Side-chain replacements in a minibinder against a Sel1 repeat protein

The target was a Sel1 repeat-containing protein from Brucellaceae.

Target sequence: MVQSQSLLQRDKPATQDRILLELGLKYAIGRDCEIDVVEAHKWLNIAAIRGNQKAARMRNQVAATMSKSELAAALRGARDWMNAH

Starting binder sequence: MDEERFREQLREVEELIPEGARVRDEEALERFEREARERVEDPAVRDALILLAALQYESGEGEIPVEEFVERARALYRRFARAERRRRGRRRR

The two are predicted to dock like this:
């Protein structure tokens, strides 16, 4: 019986990162919702911290559209989310 | 006036818009980004189009209607334009 449960890959990170990136993208372009740059930045930032280089670039581009208070809210949201998991 | 600048720029690069709406692979994305950087002069419009195409590619959504691509681009453009005005508005003349 082989087991491969495989970690295959190494990881879940890939699945979680893809979900996080998809949430950030959805909020950044307003797919099925209104655009919300705070949520977009939050989810893109979490994906970027987990190693997704495209998310980091897109996070930075979204940040250029944001006010200081929006950025502070997004950073707090990312930190809170990461601490709770 | 932001809306008029947006519309004027899109008319100047109207053939790029369908290509942005159809970006589905990395080569198409890189070509779109290059053409946008070469042909779109307004930085807020350019940055909105480039960001939208990258987001669409990464989302895997596939081709969307051109008018939906334009509406998403307009919404991103408004945010880029507001950010640019905040940087300049500290000092208007």
């Amino acid at each position: 019986m082989v087991q491969s449960q495989s970690l295959l890959q190494r990881d879940k990170p890939a699945t979680q990162d893809r979900i996080l990136l998809e949430l950030g993208l959805k909020y950044a372009i307003g797919r099925d919702c209104e655009i919300d740059v705070v949520e977009a930045h939050k989810w893109l930032n979490i994906a970027a911290i987990r190693g997704n280089q495209k998310a980091a670039r897109m996070r930075n581009q979204v940040a250029a559209t944001m006010s200081k208070s929006e950025l502070a809210a997004a950073l707090r949201g990312a930190r809170d989310w990461m601490n709770a998991h | 006036m932001d809306e008029e600048r947006f519309r004027e720029q899109l008319r100047e690069v109207e053939e790029l818009i369908p290509e942005g709406a159809r970006v589905r692979d990395e080569e198409a994305l890189e070509r779109f980004e290059r053409e946008a950087r070469e042909r779109v002069e307004d930085p807020a419009v350019r940055d909105a189009l480039i960001l939208l195409a990258a987001l669409q590619y990464e989302s895997g959504e596939g081709e969307i209607p051109v008018e939906e691509f334009v509406e998403r681009a307009r919404a991103l453009y408004r945010r880029f334009a507001r950010a640019e005005r905040r940087r300049r508005g500290r000092r208007r003349r």

Every structure and every effect on binding described here was computed, not measured.

The first mutant changed binder leucine 52 to tryptophan, in helix 3, and was expected to leave affinity about the same. The starting design had no reliable placement on the target, and the larger aromatic side chain did not give it one, so there were no contacts to compare. The starting sequence remained the working design.

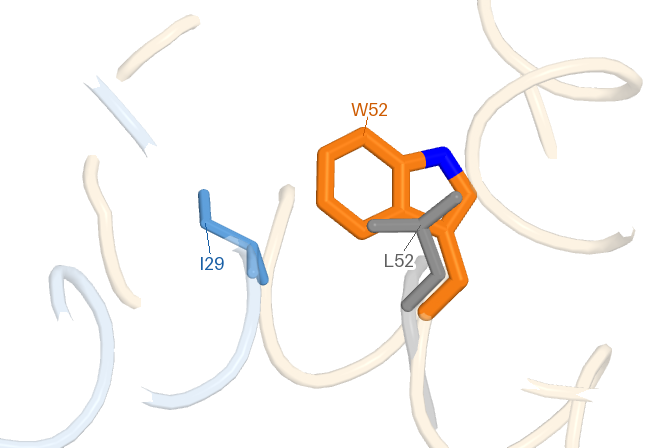
Binder leucine 52 to tryptophan near target Ile29, with the old side chain in gray, the new one in orange and the target in blue. Dashes in these pictures mark polar contacts in a single prediction; the text counts only contacts that most of the models share.

Changing arginine 72 to leucine, in binder helix 4, was expected to hurt. This traded a charged hydrogen-bond donor for a hydrophobic group, but neither version docked convincingly, so contacts could not explain the decline. Arg72 stayed.

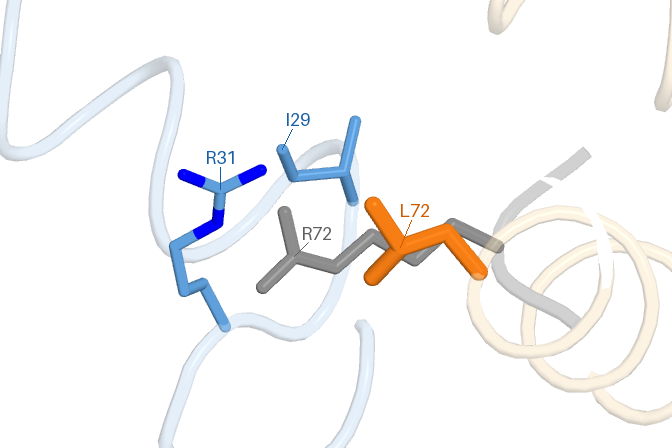
Binder arginine 72 to leucine, with target Ile29 and Arg31.

Glutamate 58 to phenylalanine, in binder helix 3, made no appreciable difference to predicted affinity. The binder's position was uncertain with either the acid or the aromatic ring, which left little to learn about this site. The replacement was not kept.

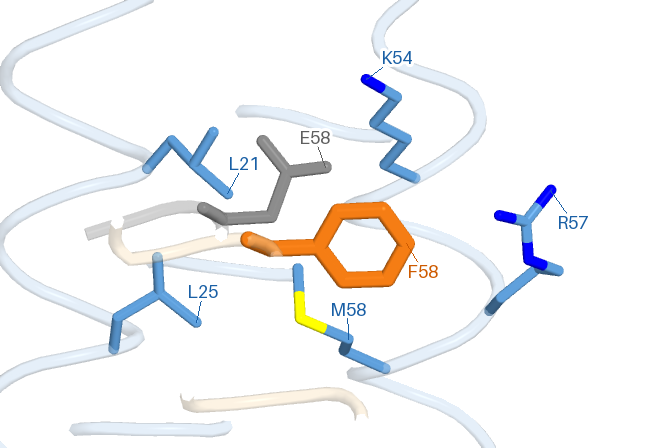
Binder glutamate 58 to phenylalanine, with target Leu21, Leu25, Lys54, Arg57 and Met58.

Alanine 75 to valine, in binder helix 4, was expected to enhance affinity greatly. The model now gave a well-defined complex, in which Val75 rested against Ile35 in a target loop. Valine has two more methyl groups than alanine, and that extra nonpolar surface plausibly helped seat the helix on the isoleucine. As the only replacement, it could be credited with the gain, and this mutant became the working design.

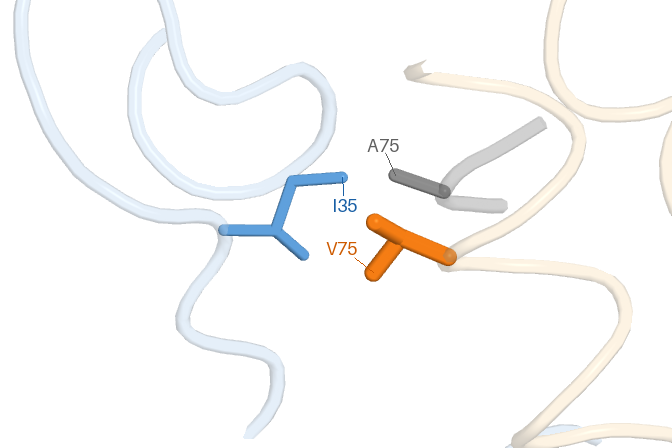
Binder alanine 75 to valine, beside target Ile35.

Leucine 51 to tyrosine, in binder helix 3, was expected to reduce affinity sharply. Leu51 had lain against target Gln61, and with tyrosine there the binder no longer had a dependable placement. A long, rigid ring may have been too much for a space that accommodated leucine. The working design kept Leu51.

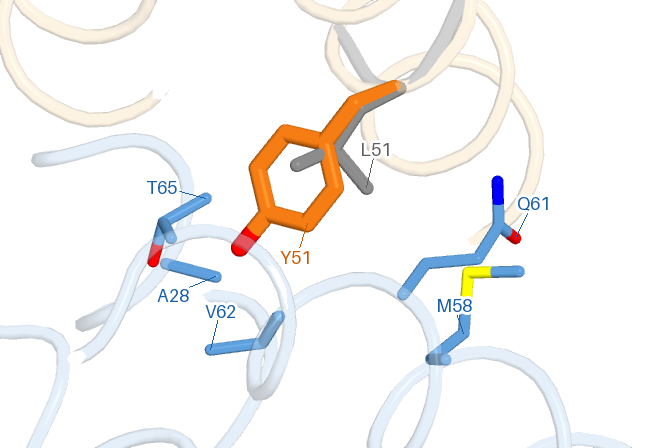
Binder leucine 51 to tyrosine, overlaid on the working design's pose, with target Ala28, Met58, Gln61, Val62 and Thr65.

The next mutant combined glutamate 61 to arginine, in a binder loop, with arginine 86 to lysine, in helix 4, and was expected to hurt. Binder Glu61 had contacted target Arg31, and binder Arg86 had contacted target Ser67, but the mutant's docking was uncertain. Putting one arginine beside another could have caused charge repulsion, although the shorter lysine at 86 may also have contributed. Neither replacement was carried forward.

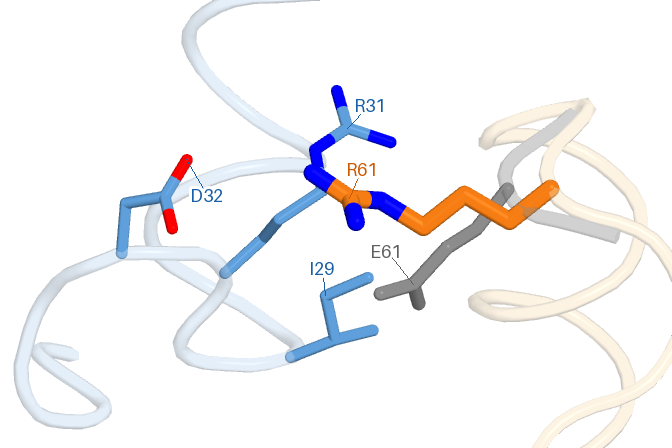
Binder glutamate 61 to arginine, overlaid on the working design's pose, with target Ile29, Arg31 and Asp32.

Valine 13 to alanine, in binder helix 1, together with valine 75 to glutamate, in helix 4, was expected to hurt badly. Val13 had made no consistent contact with the target, whereas Val75 had covered target Ile35, and the defined complex disappeared in the mutant. A carboxylate is a poor partner for isoleucine, making position 75 the likelier cause. An effect of Ala13 on the binder's own fold could not be excluded. Both valines stayed.

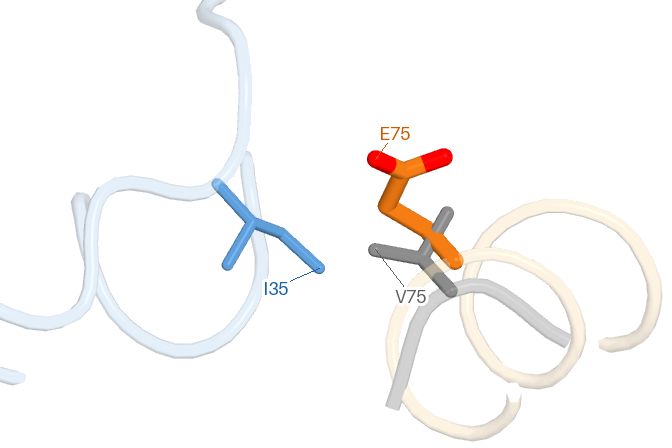
Binder valine 75 to glutamate, beside target Ile35.

With arginine 79 to tyrosine, in binder helix 4, a large reduction in affinity was expected. Arg79 had done several jobs: it lay against target Val37 and Thr65, hydrogen-bonded to the Thr65 backbone, and formed a salt bridge with target Glu70. The tyrosine mutant could not be placed reliably. Tyrosine can pack and donate a hydrogen bond, but it lacks arginine's positive charge and flexible reach, which this site probably depended on. Arg79 was retained.

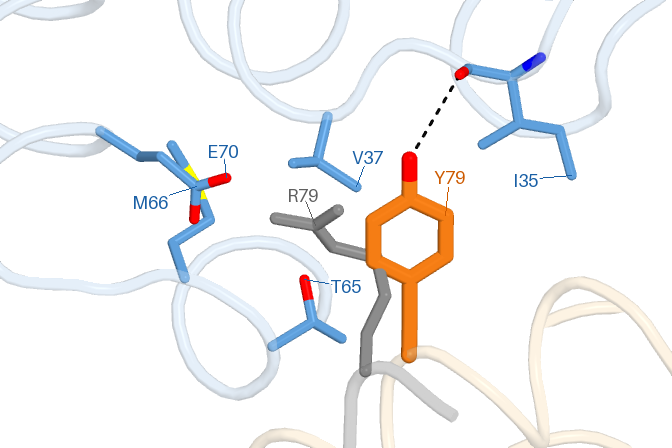
Binder arginine 79 to tyrosine, with target Ile35, Val37, Thr65, Met66 and Glu70.

Pairing leucine 55 to phenylalanine, in binder helix 3, with arginine 79 to glutamine was expected to reduce affinity severely. Leu55 had nestled among target Ala28, Ile29 and Met58, while Arg79 had engaged Val37, Thr65 and Glu70. No trustworthy complex remained. Neutral glutamine could not supply the salt bridge, and phenylalanine may have crowded the hydrophobic patch, but their shares of the loss could not be separated. The pair was dropped.

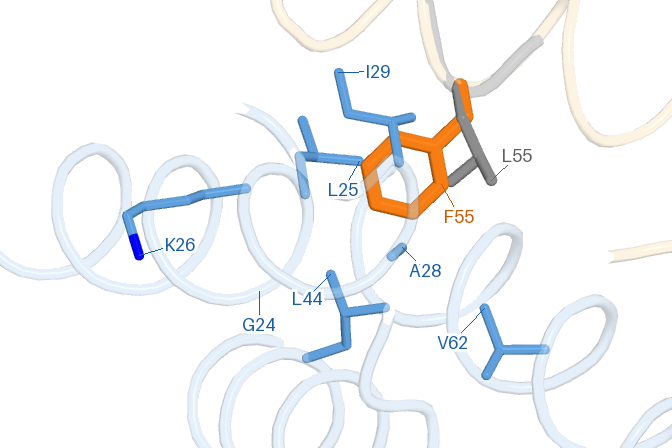
Binder leucine 55 to phenylalanine, overlaid on the working design's pose, with target residues including Leu25, Ala28, Ile29, Leu44 and Val62.

Alanine 54 to tyrosine, in binder helix 3, plus glutamate 61 to glutamine, in the loop, was expected to hurt. Here the binder stayed docked. Tyr54 contacted target Met58 as alanine had, while Gln61 only grazed target Arg31, which glutamate had met more fully. Elsewhere, binder Leu55 lost target Ala28 and binder Glu58 lost target Leu25. One reading was that the bulky tyrosine propped helix 3 away from the target without gaining a new partner, though the loop replacement may have mattered too. The working design was unchanged.

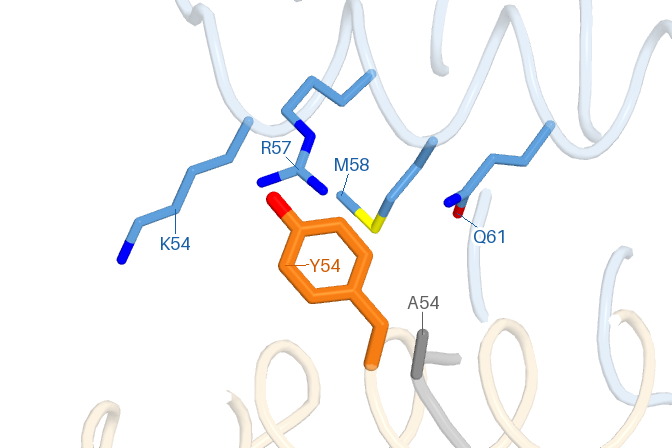
Binder alanine 54 to tyrosine, with target Lys54, Arg57, Met58 and Gln61.

A mutant carrying leucine 51 to isoleucine, in binder helix 3, and leucine 76 to glutamate, in helix 4, was expected to reduce affinity greatly. The leucines had contacted target Gln61 and Ile35, respectively, and without them the binding arrangement was unresolved. Placing a charge near hydrophobic Ile35 was again a reasonable suspect. Isoleucine also branches closer to the backbone than leucine and could have fitted differently at 51. Neither was adopted.

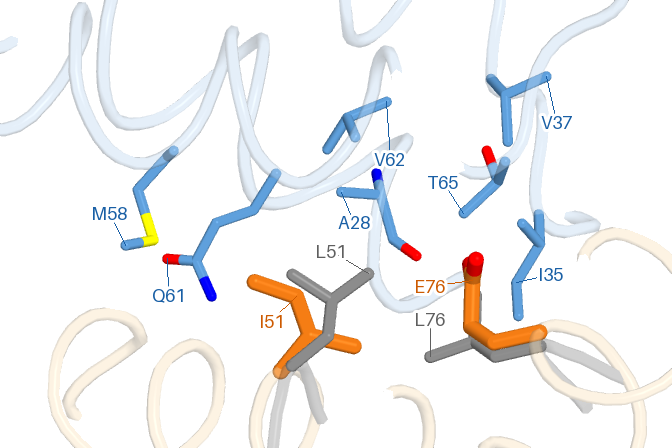
Binder leucine 51 to isoleucine and leucine 76 to glutamate, overlaid on the working design's pose, with target residues including Ala28, Ile35, Val37, Gln61 and Thr65.

Glutamate 58 to aspartate with arginine 79 to alanine was expected to hurt severely. In the working design, binder Glu58 ran along target Leu25, Lys54 and Met58 and formed a salt bridge with Lys54. Aspartate kept the charge but shortened the reach, while alanine removed the group that had bonded to target Thr65 and Glu70. The mutant had no settled position. Given the earlier results at 79, losing arginine might have been enough, so the cost of aspartate remained unknown. Both replacements were discarded.

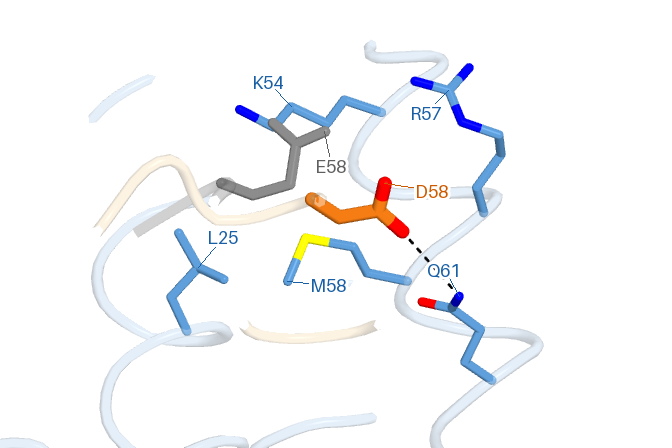
Binder glutamate 58 to aspartate, with target Leu25, Lys54, Arg57, Met58 and Gln61.

On its own, glutamine 56 to asparagine, in binder helix 3, was expected to reduce affinity. Both amides made only glancing contact with target Ile29, so the contacts did not account for the difference. Asparagine is shorter and less favorable in helices, and either property might have played a part. The working design kept its glutamine.

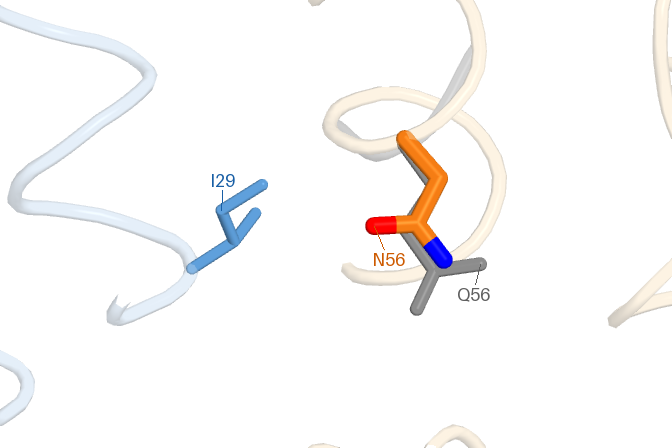
Binder glutamine 56 to asparagine, beside target Ile29.

For glutamate 58 to histidine combined with leucine 76 to asparagine, the expectation was a large reduction in affinity. Binder Glu58 had paired with target Lys54 and binder Leu76 had leaned on target Ile35, whereas the mutant gave no credible docking. A mostly neutral histidine would give up the charge pairing, and asparagine would offer a polar amide to a nonpolar surface. Either could have been responsible, and neither was kept.

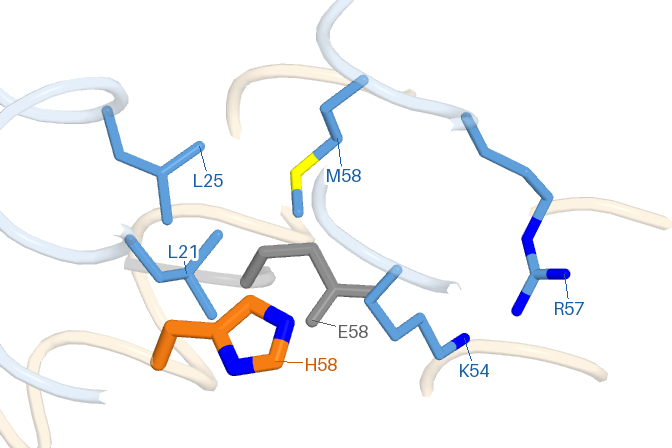
Binder glutamate 58 to histidine, with target Leu21, Leu25, Lys54, Arg57 and Met58.

Glutamate 71 to arginine, in binder helix 4, was expected to help. Neither side chain held a persistent contact with the target, so direct interactions did not explain the gain. The charge reversal might have altered longer-range electrostatics or interactions within the binder, where several glutamates lay just before this position. Arg71 joined Val75 in the working design.

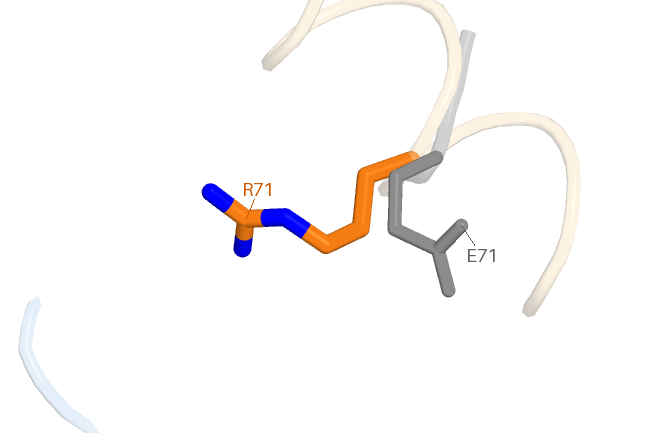
Binder glutamate 71 to arginine, with no target residue near enough to be drawn.

Glutamate 61 to leucine, in the binder loop, and leucine 76 to tyrosine, in helix 4, were together expected to enhance affinity. Leu61 maintained the contact with target Arg31. In the current working design, Leu76 only brushed target Ala28 and Ile35, but Tyr76 pressed against Ala28, Ile35, Val37 and Thr65 and hydrogen-bonded to the Ala28 backbone. Binder Arg72 also gained contact with target Ile35, while binder Ser59 lost target Leu25.

Tyrosine seemed well suited here because its ring could cover nonpolar surface while its hydroxyl reached the backbone. The glutamate and asparagine tried earlier had offered polarity without such a ring. That made Tyr76 the more evident contributor, although no mutant isolated it. Both replacements were carried forward.

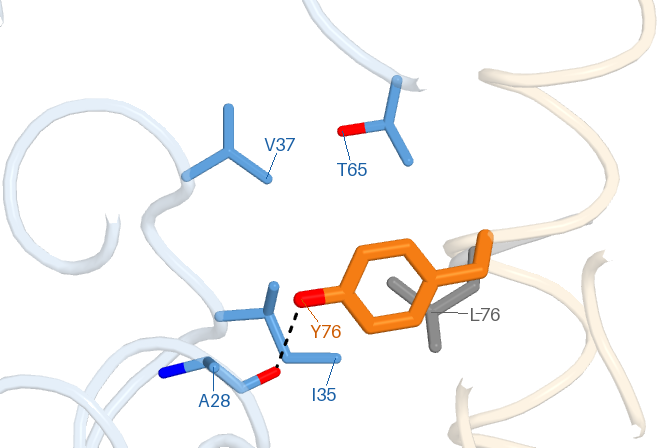
Binder leucine 76 to tyrosine, with target Ala28, Ile35, Val37 and Thr65.

Glutamine 56 to leucine, in binder helix 3, alongside alanine 81 to valine, in helix 4, was expected to help. Where glutamine had just skimmed target Ile29, leucine sat firmly against it. Position 81 had no regular target contact before or after. A better hydrophobic match to Ile29 was the simplest interpretation and was compatible with the asparagine result, but an indirect contribution from Val81 remained possible. Both entered the working design.

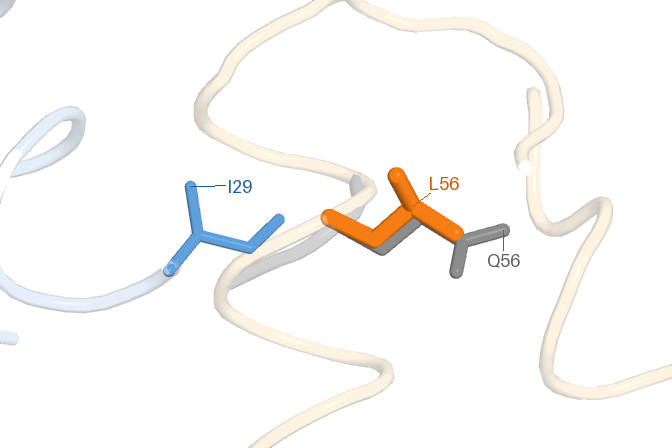
Binder glutamine 56 to leucine, beside target Ile29.

Changing tyrosine 76 to leucine and arginine 79 to leucine, both in binder helix 4, was expected to reduce affinity sharply. Leu76 kept target Ile35 but lost Val37, Thr65 and the hydrogen bond to Ala28. Leu79 still touched target Thr65 but lost Val37, the backbone hydrogen bond and the Glu70 salt bridge. Binder Arg72 also lost its packing against target Ile29 and Ile35.

Some new contacts appeared: binder Arg82 paired with target Glu70, binder Leu55 met target Ile29, and binder Ala83 met target Thr65. These did not make up the predicted loss, suggesting that hydrophobic contact and a relocated salt bridge were poor substitutes for long side chains that both packed and bonded to the backbone. The mutant was set aside.

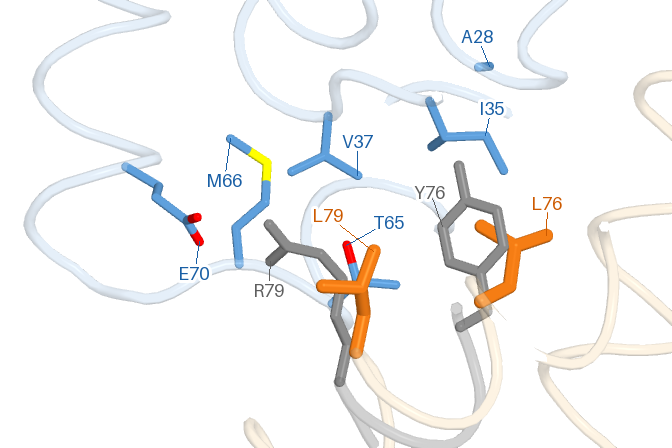
Binder tyrosine 76 to leucine and arginine 79 to leucine, with target Ala28, Ile35, Val37, Thr65, Met66 and Glu70.

The best design overall carried glutamine 56 to leucine, glutamate 61 to leucine, glutamate 71 to arginine, alanine 75 to valine, leucine 76 to tyrosine and alanine 81 to valine. Together these were expected to enhance affinity greatly over the start, and the interface was modelled with confidence.

Final binder sequence: MDEERFREQLREVEELIPEGARVRDEEALERFEREARERVEDPAVRDALILLAALLYESGLGEIPVEEFVRRARVYYRRFVRAERRRRGRRRR

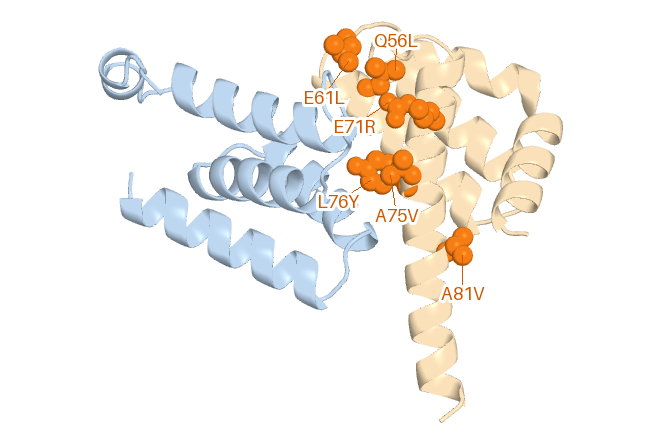
The final complex, with the target in pale blue, the binder in pale orange and the side chains that differ from the start as orange spheres.

The predictions favored a binder whose helix 4 combined nonpolar packing with hydrogen bonds to the target's backbone. That meant a small hydrophobic valine at 75 against target Ile35, a tyrosine at 76 spanning Ile35, Val37 and Thr65 while bonding to Ala28, and an arginine at 79 reaching both the Thr65 backbone and Glu70. In the final model, binder Arg72 also bonded to the backbone of target Ile29 and Gly30, and binder Phe80, which was never varied, covered target Ala64 and Thr65. Away from the contacts, arginine was preferred to glutamate at binder position 71.

Along helix 3 and the following loop, the favored design used leucines at 51, 55, 56 and 61 to meet target Gln61, Ala28, Ile29 and Arg31, respectively, though the support for Leu56 and Leu61 came from paired replacements. Binder Glu58 lay across target Leu25, Lys54 and Met58, without its earlier salt bridge in the final model.

The clearest things to avoid, according to the predictions, were giving up binder Arg79, putting tyrosine at 51, shortening 56 to asparagine and putting leucine at 72. Paired replacements also argued, less directly, against glutamate at 75 or 76, asparagine at 76, aromatic bulk at 54 or 55, and a positive charge at 61 beside target Arg31.